Tuning a minibinder against a lactococcin 972 family bacteriocin

The target, a Eubacteriales bacteriocin or possibly one domain of it: MNLKKIGAILTIGGMVISGSYATLSYADNEIGHGSEIITEQVTRKITSGNYDGGYWIRGKSDSNKVVSKYKHYTASKWRASTTNGTGSYHDGGWKTPDKNDNRSLSVSEKLTWTSSGVNKANYDYQK

The starting binder, 79 residues long: DLQEMMQSFYDDVMSQDFDYEYEPDEAEDAGDAEAAADAAVAEEDLTPEERKARNRRRDERHLNRNMQEMYPKIKRELQ

The two are predicted to dock like this:
């Protein structure tokens, strides 16, 4: 069983399984991930800053949504995603440094923040 | 092109809607005259547009500091 026999292409007819993917080791690409539990906060509800070579914006919006927004400075692709306490998941989509895409900040801001369960903001990138 | 990358980064982050409650960053903004002026105005004294503009200025300061931190690292990586 030699997945590497096909070389540079993931095997399932060029299909990438969204939200779940196999890391291709041909180029030894680095996969990175970050996560934060989003709790009710007294002061700042949205925070931002550099994380793992990207800029990450996360928290709870004034519209009571779980927020994750991420753009990597140098990676090949990056993604923001969220979960809420009901177990729901939203994916802001993988973005690349394609200059024809004038919205390359990945944005997940659709799930209602829930007072029970666990709310999370996440980011991913591949170098 | 590094300048083009950083401009695109700035444009993407700054194209957000800044419609939220203003919250100064006393540690980061210490000694900043614009931040001091912004913090001195009560939220009820601002129109919605003035509030968004204040939030935009705060977030712009924060982004610029973060991009300045990354600039030499990105420059090395692109060599």
């Amino acid at each position: 069983m030699n997945l590497k026999k096909i070389g540079a292409i993931l095997t399932i007819g060029g299909m990438v399984i969204s939200g779940s993917y196999a890391t291709l080791s041909y180029a030894d690409n680095e996969i990175g991930h970050g996560s934060e539990i989003i709790t009710e906060q007294v002061t700042r509800k949205i925070t931002s800053g550099n994380y793992d070579g990207g800029y990450w914006i996360r928290g709870k919006s004034d519209s009571n949504k779980v927020v994750s927004k991420y753009k990597h400075y140098t990676a090949s692709k990056w993604r923001a995603s969220t979960t809420n306490g009901t177990g729901s998941y939203h994916d802001g989509g993988w973005k690349t440094p394609d200059k024809n895409d004038n919205r390359s900040l990945s944005v997940s801001e659709k799930l209602t923040w829930t007072s029970s369960g666990v709310n999370k903001a996440n980011y991913d990138y591949q170098k | 092109d590094l300048q083009e990358m950083m401009q695109s980064f700035y444009d993407d982050v700054m194209s957000q809607d800044f419609d939220y409650e203003y919250e100064p960053d006393e540690a980061e903004d210490a000694g900043d005259a614009e931040a001091a002026a912004d913090a001195a105005v009560a939220e009820e004294d601002l129109t919605p547009e003035e509030r968004k503009a204040r939030n935009r200025r705060r977030d712009e300061r924060h982004l610029n500091r973060n991009m300045q931190e990354m600039y030499p690292k990105i420059k090395r990586e692109l060599q």

The site is a stretch of strands and loops. The binder's first and third helices rest on target Y55 and Y73, with polar contacts to target N50, K69 and K71, and a binder loop reaches target T43 and D62. Every structure and binding outcome here is a computer prediction, not a measurement. Each variant is built on the best design so far, called the reference, and compared with it.

Binder D12, in the first helix, forms a salt bridge with target K71. Is D12E an upgrade?

Prediction: No, a downgrade. The pose shifts and the longer side chain reaches target S104 and L105, but the salt bridge is gone. The shorter aspartate probably places its charge better.

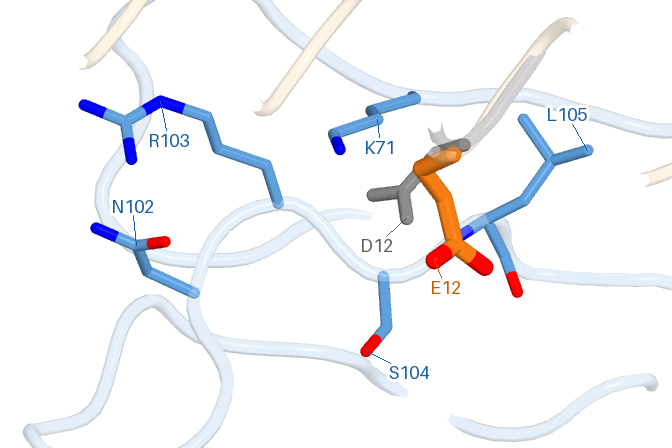
D12E near target K71, S104 and L105, with the old side chain gray, the new one orange and target residues blue. Throughout, dashed lines are the polar contacts of just the one model drawn; the text goes by what most predictions agree on, which may be fewer bonds.

Binder M5 grazes target Y73, and binder L63 rests on target Y55. What happens to binding with M5R+L63A?

Prediction: Binding decreases. The arginine pairs with target D101, but the alanine hardly reaches Y55 and the binder shifts. Lost hydrophobic cover is a plausible cause, though either swap could be responsible.

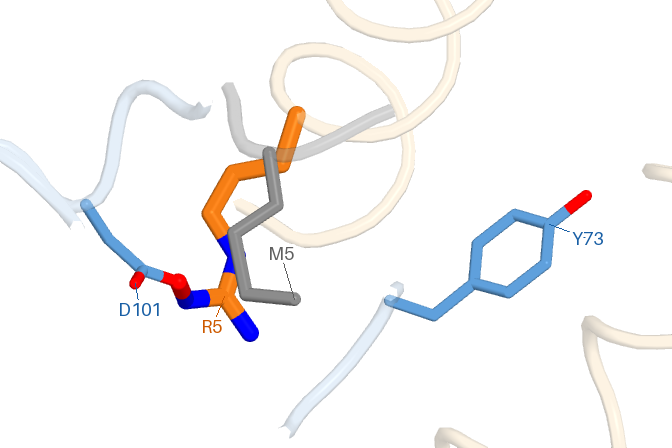
M5R with target Y73 and D101.

Binder M70, in the third helix, lies against target N50 and Y73. Is M70F a stronger binder than the reference, or a weaker one?

Prediction: A much weaker one. The ring touches target G53 and Y73, the pose moves, and binder E69 loses its hydrogen bond to target N50. A rigid ring may fit poorly where methionine can bend.

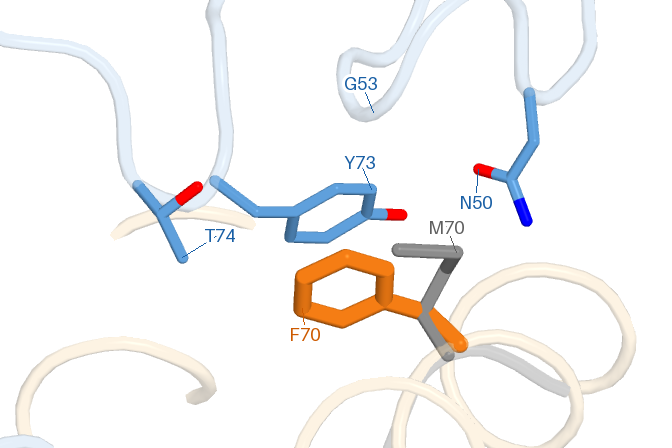
M70F overlaid near target N50, G53 and Y73.

Binder E23, in the loop, touches target T43, while binder M70 sits on target N50 and Y73. Does E23W+M70K bring stronger binding?

Prediction: No, binding weakens sharply. No reliable pose emerges, so there are no contacts to interpret. A charge in methionine's hydrophobic seat could be costly, but so could the bulky tryptophan.

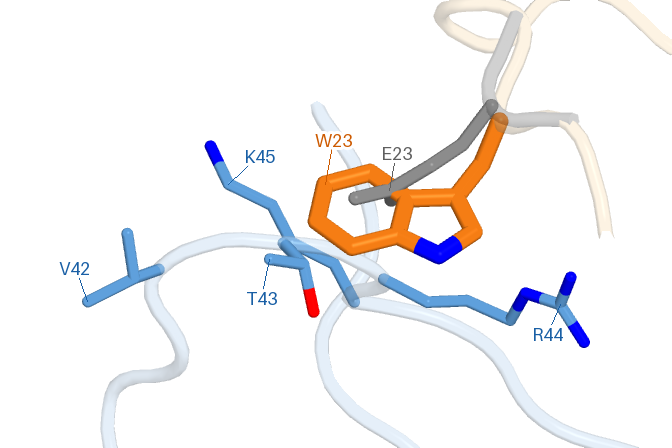
E23W overlaid on the earlier pose beside target V42 through K45.

Binder D59, in the third helix, has no consistent contact with the target. How would binding shift with D59M?

Prediction: It would probably strengthen. Methionine settles against target Y55 and I57, apparently giving this hydrophobic patch a partner that aspartate could not be. The pose also adjusts, bringing binder residues 20 to 22 onto target I46. D59M is carried forward in the new reference.

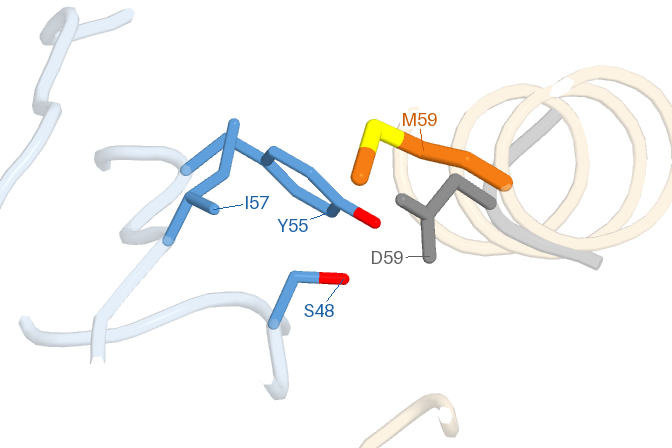
D59M overlaid near target S48, Y55 and I57.

Binder F9 nestles among target Y55, K71 and Y73, and binder I74 meets target Y73 and T74. Should F9R+I74T be a priority to make?

Prediction: No, binding falls steeply. The complex has no dependable pose. Both swaps put polar groups where hydrophobic ones cover Y73, a likely problem, though their effects cannot be separated.

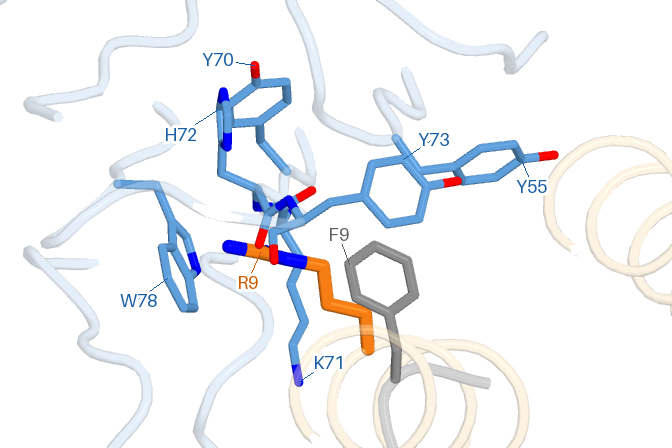
F9R overlaid on the earlier pose near target Y55, K71 and Y73.

Binder N66 makes a network of hydrogen bonds with target N50 and touches target Y55. Is N66D an upgrade?

Prediction: No, a downgrade. The packing and the bond from the binder's backbone survive, but the side chain's bonds disappear. Aspartate lacks the amide's hydrogen bond donor, and its charge is probably unwelcome in this snug spot.

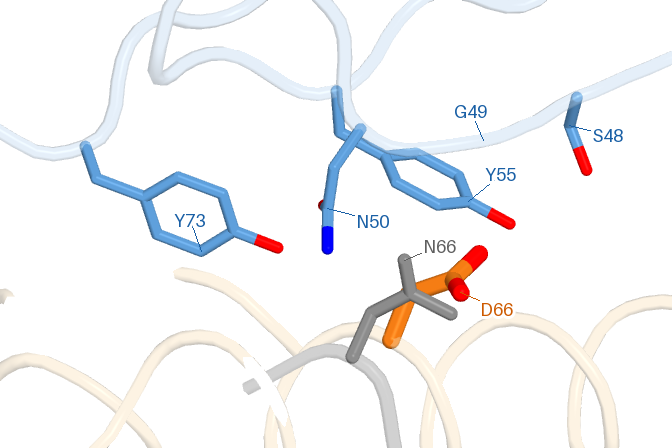
N66D with target G49, N50 and Y55.

In the reference, binder D25 hydrogen bonds to target T47, S48, G49 and Y51 and forms a salt bridge with target R58. Binder R54 sits near the like charge of target R44. What does D25S+R54K do to binding?

Prediction: Binding decreases. Neither new residue keeps a stable target contact. Losing the aspartate's network is the likelier explanation, although D25S is not tested alone.

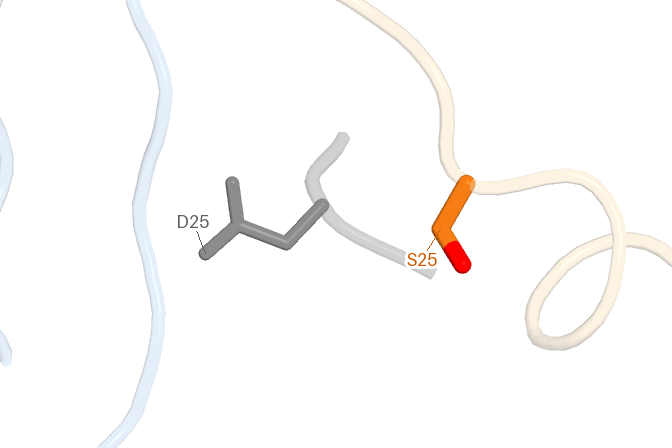
D25S in an overlay, with no target residue close enough to draw.

Binder V13 touches target Y55, while binder E26 has no regular partner on the target. Is V13Y+E26L stronger or weaker than the reference?

Prediction: Weaker. The tyrosine adds contacts with target I57, K71 and L105, including hydrogen bonds to the target's backbone, and the leucine finds no partner. These contacts do not explain the decline, a reminder that touching more is no guarantee.

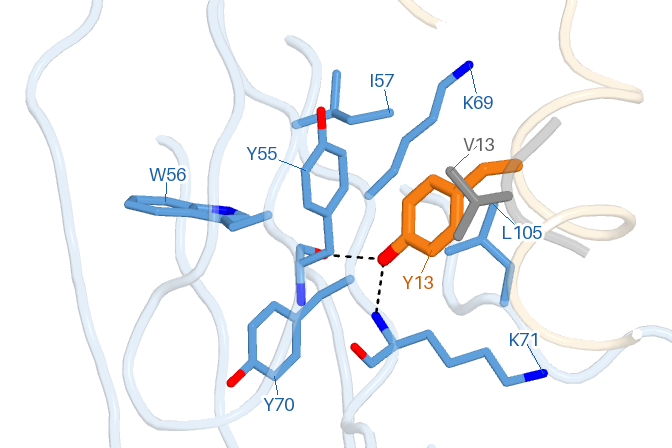
V13Y among target Y55, I57, K71 and L105.

Binder Y22 lies on target I46 and T47 and hydrogen bonds to target S48. Does Y22F strengthen binding?

Prediction: No, binding weakens. The pose shifts, and phenylalanine keeps only the I46 contact. The missing hydroxyl suggests that the bond to S48 helps seat the loop.

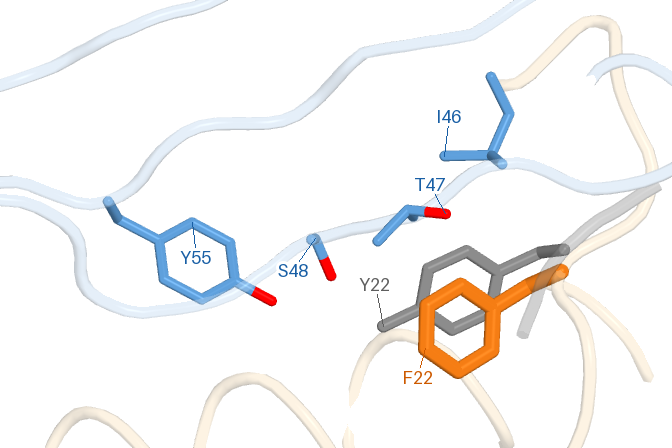
Y22F with target I46, T47 and S48.

Y22E replaces that same tyrosine on target I46, T47 and S48 with an acid. How would binding respond?

Prediction: It would likely weaken. In a shifted pose, glutamate only brushes target K45. Together, the two variants suggest that this position needs both the ring and its hydroxyl.

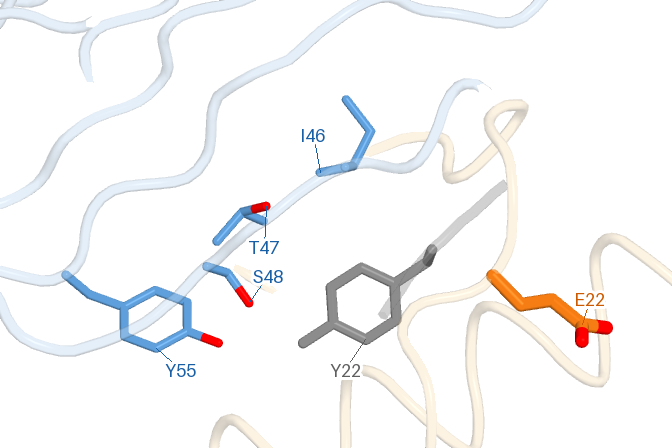
Y22E with target I46, T47 and S48.

Binder E26, a loop residue, makes no lasting target contact. Should E26S be prioritized?

Prediction: No, binding falls. Serine finds no partner either, and the small contact gains elsewhere do not account for the result. An indirect effect on the loop's shape is possible.

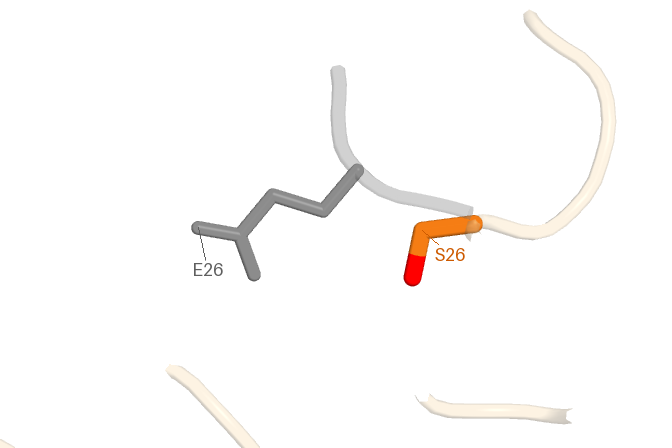
E26S in an overlay, with no target residue near enough to show.

Binder E21 leans on target K45 and shares a backbone hydrogen bond with target I46. Is E21Q an upgrade?

Prediction: No, more of a sidegrade. Glutamine preserves both contacts despite a shift in pose, so the negative charge seems dispensable. The reference stays as it is.

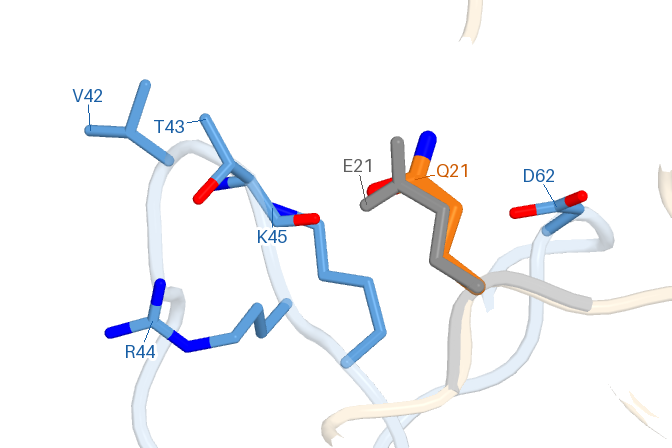
E21Q near target R44 and K45.

Binder L63 sits against target Y55. What happens to binding if L63F goes in?

Prediction: Binding decreases. Phenylalanine still meets Y55, but the binder repositions. The contacts give no clear cause, though this result and the earlier variant containing L63A are both consistent with leucine being a good size.

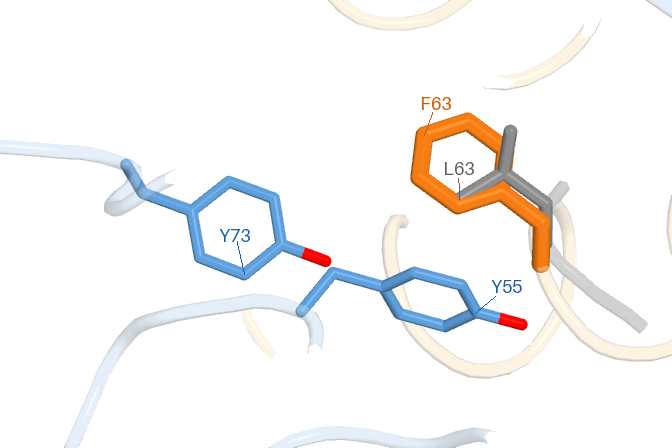
L63F overlaid beside target Y55 and Y73.

Binder E21 contacts target K45 and I46, and binder E26 has no fixed partner. Is E21Y+E26G a stronger binder or a weaker one?

Prediction: A stronger one. The tyrosine keeps the backbone bond to I46 and lies along both target R44 and K45, whose long side chains suit an aromatic face. Glycine makes no steady contact but may let the loop relax, and neighboring binder D25 now packs against target T47. Neither swap can take sole credit, and both join the reference.

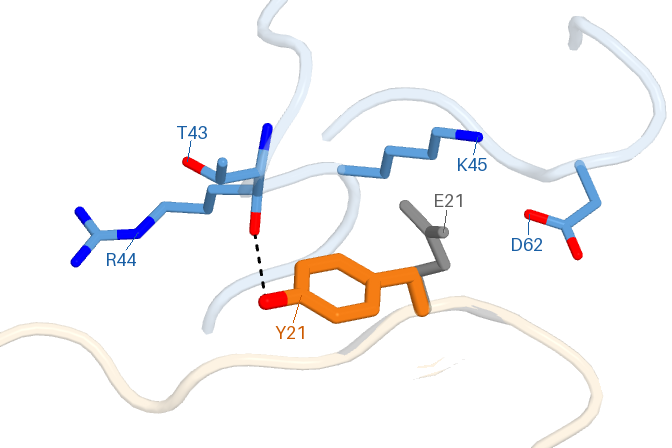
E21Y with target T43, R44 and K45.

Binder F9 fits among target Y55, K71 and Y73, and binder N66 hydrogen bonds to target N50. Does F9M+N66H bring stronger binding?

Prediction: No, binding roughly matches the reference, which is retained. Methionine keeps the same partners, while histidine packs against target G49, N50 and Y55 without the hydrogen bonds. The pose shifts and the first helix gains contacts, which may compensate. This hints that the trouble with N66D lies partly in its charge.

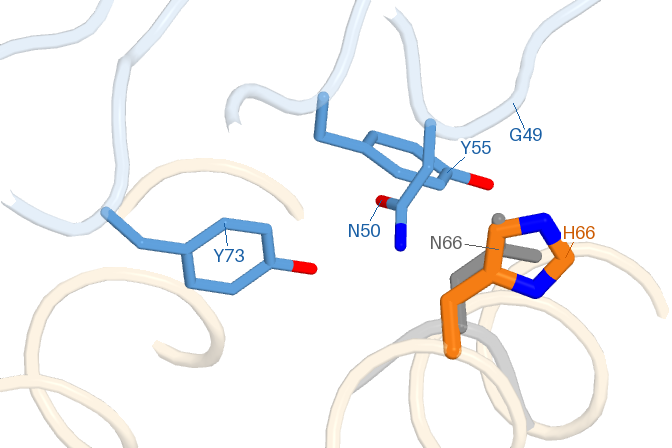
N66H with target G49, N50, Y55 and Y73.

Binder Y20 covers target I46, while binder H62 touches target Y55 and hydrogen bonds to the backbone of target S48. How would binding shift with Y20Q+H62I?

Prediction: It would likely weaken. Glutamine leaves I46 for target S61 and E109, and isoleucine only skims S48 and Y55. Binder Y22 also loses its hold on target T47 and S48, so the pair seems to loosen the grip on this strand.

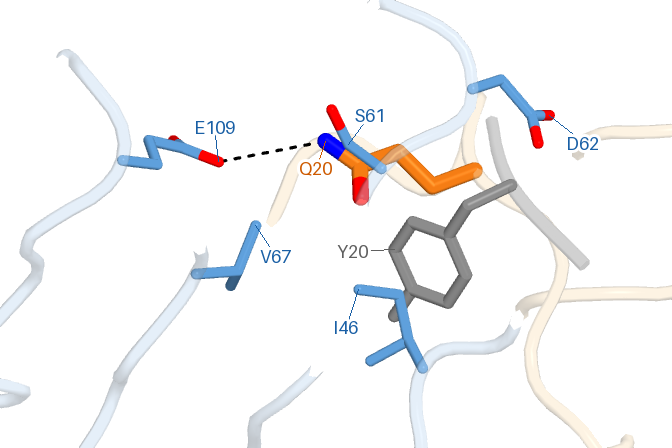
Y20Q near target I46, S61 and E109.

The best design overall carries E21Y+E26G+D59M. It is predicted to bind far better than the start, with a confidently modelled interface.

Its sequence: DLQEMMQSFYDDVMSQDFDYYYEPDGAEDAGDAEAAADAAVAEEDLTPEERKARNRRRMERHLNRNMQEMYPKIKRELQ

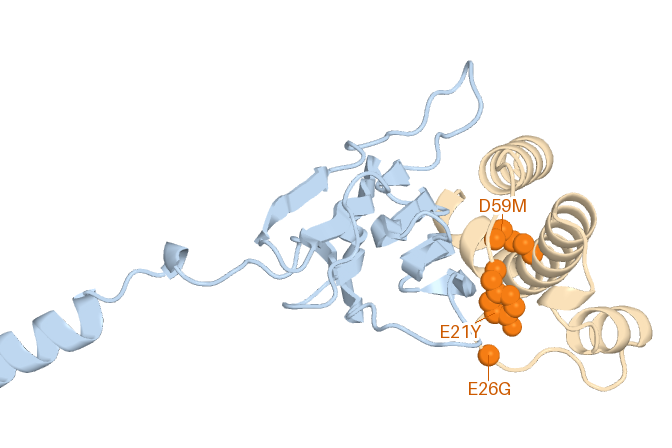
The final complex, with the target pale blue, the binder pale orange and the changed side chains as orange spheres.

So what does this target want? The predictions favor hydrophobic cover over target Y55, I57 and Y73, supplied by binder F9, V13, M59, L63, M67, M70 and I74. Methionine at binder position 59 is the one gain traced to a single swap. Flexible aliphatic side chains fare better than phenylalanine at 63 and 70, and methionine at 9 is tolerated in a paired swap.

They also favor a loop that follows the target from R44 to S48, with backbone hydrogen bonds and tyrosines at binder positions 20, 21 and 22, the last with its hydroxyl on target S48. Glycine at 26 does well alongside tyrosine at 21. The preferred polar anchors are binder D12 for target K71, D25 for target Y51 and R58, H62 for the backbone of target S48, and an uncharged residue such as N66 for target N50.

The modelled results argue against placing charges in the hydrophobic core or at binder position 66, lengthening the aspartate at 12, and giving up the loop's anchors for new contacts at the edge of the site.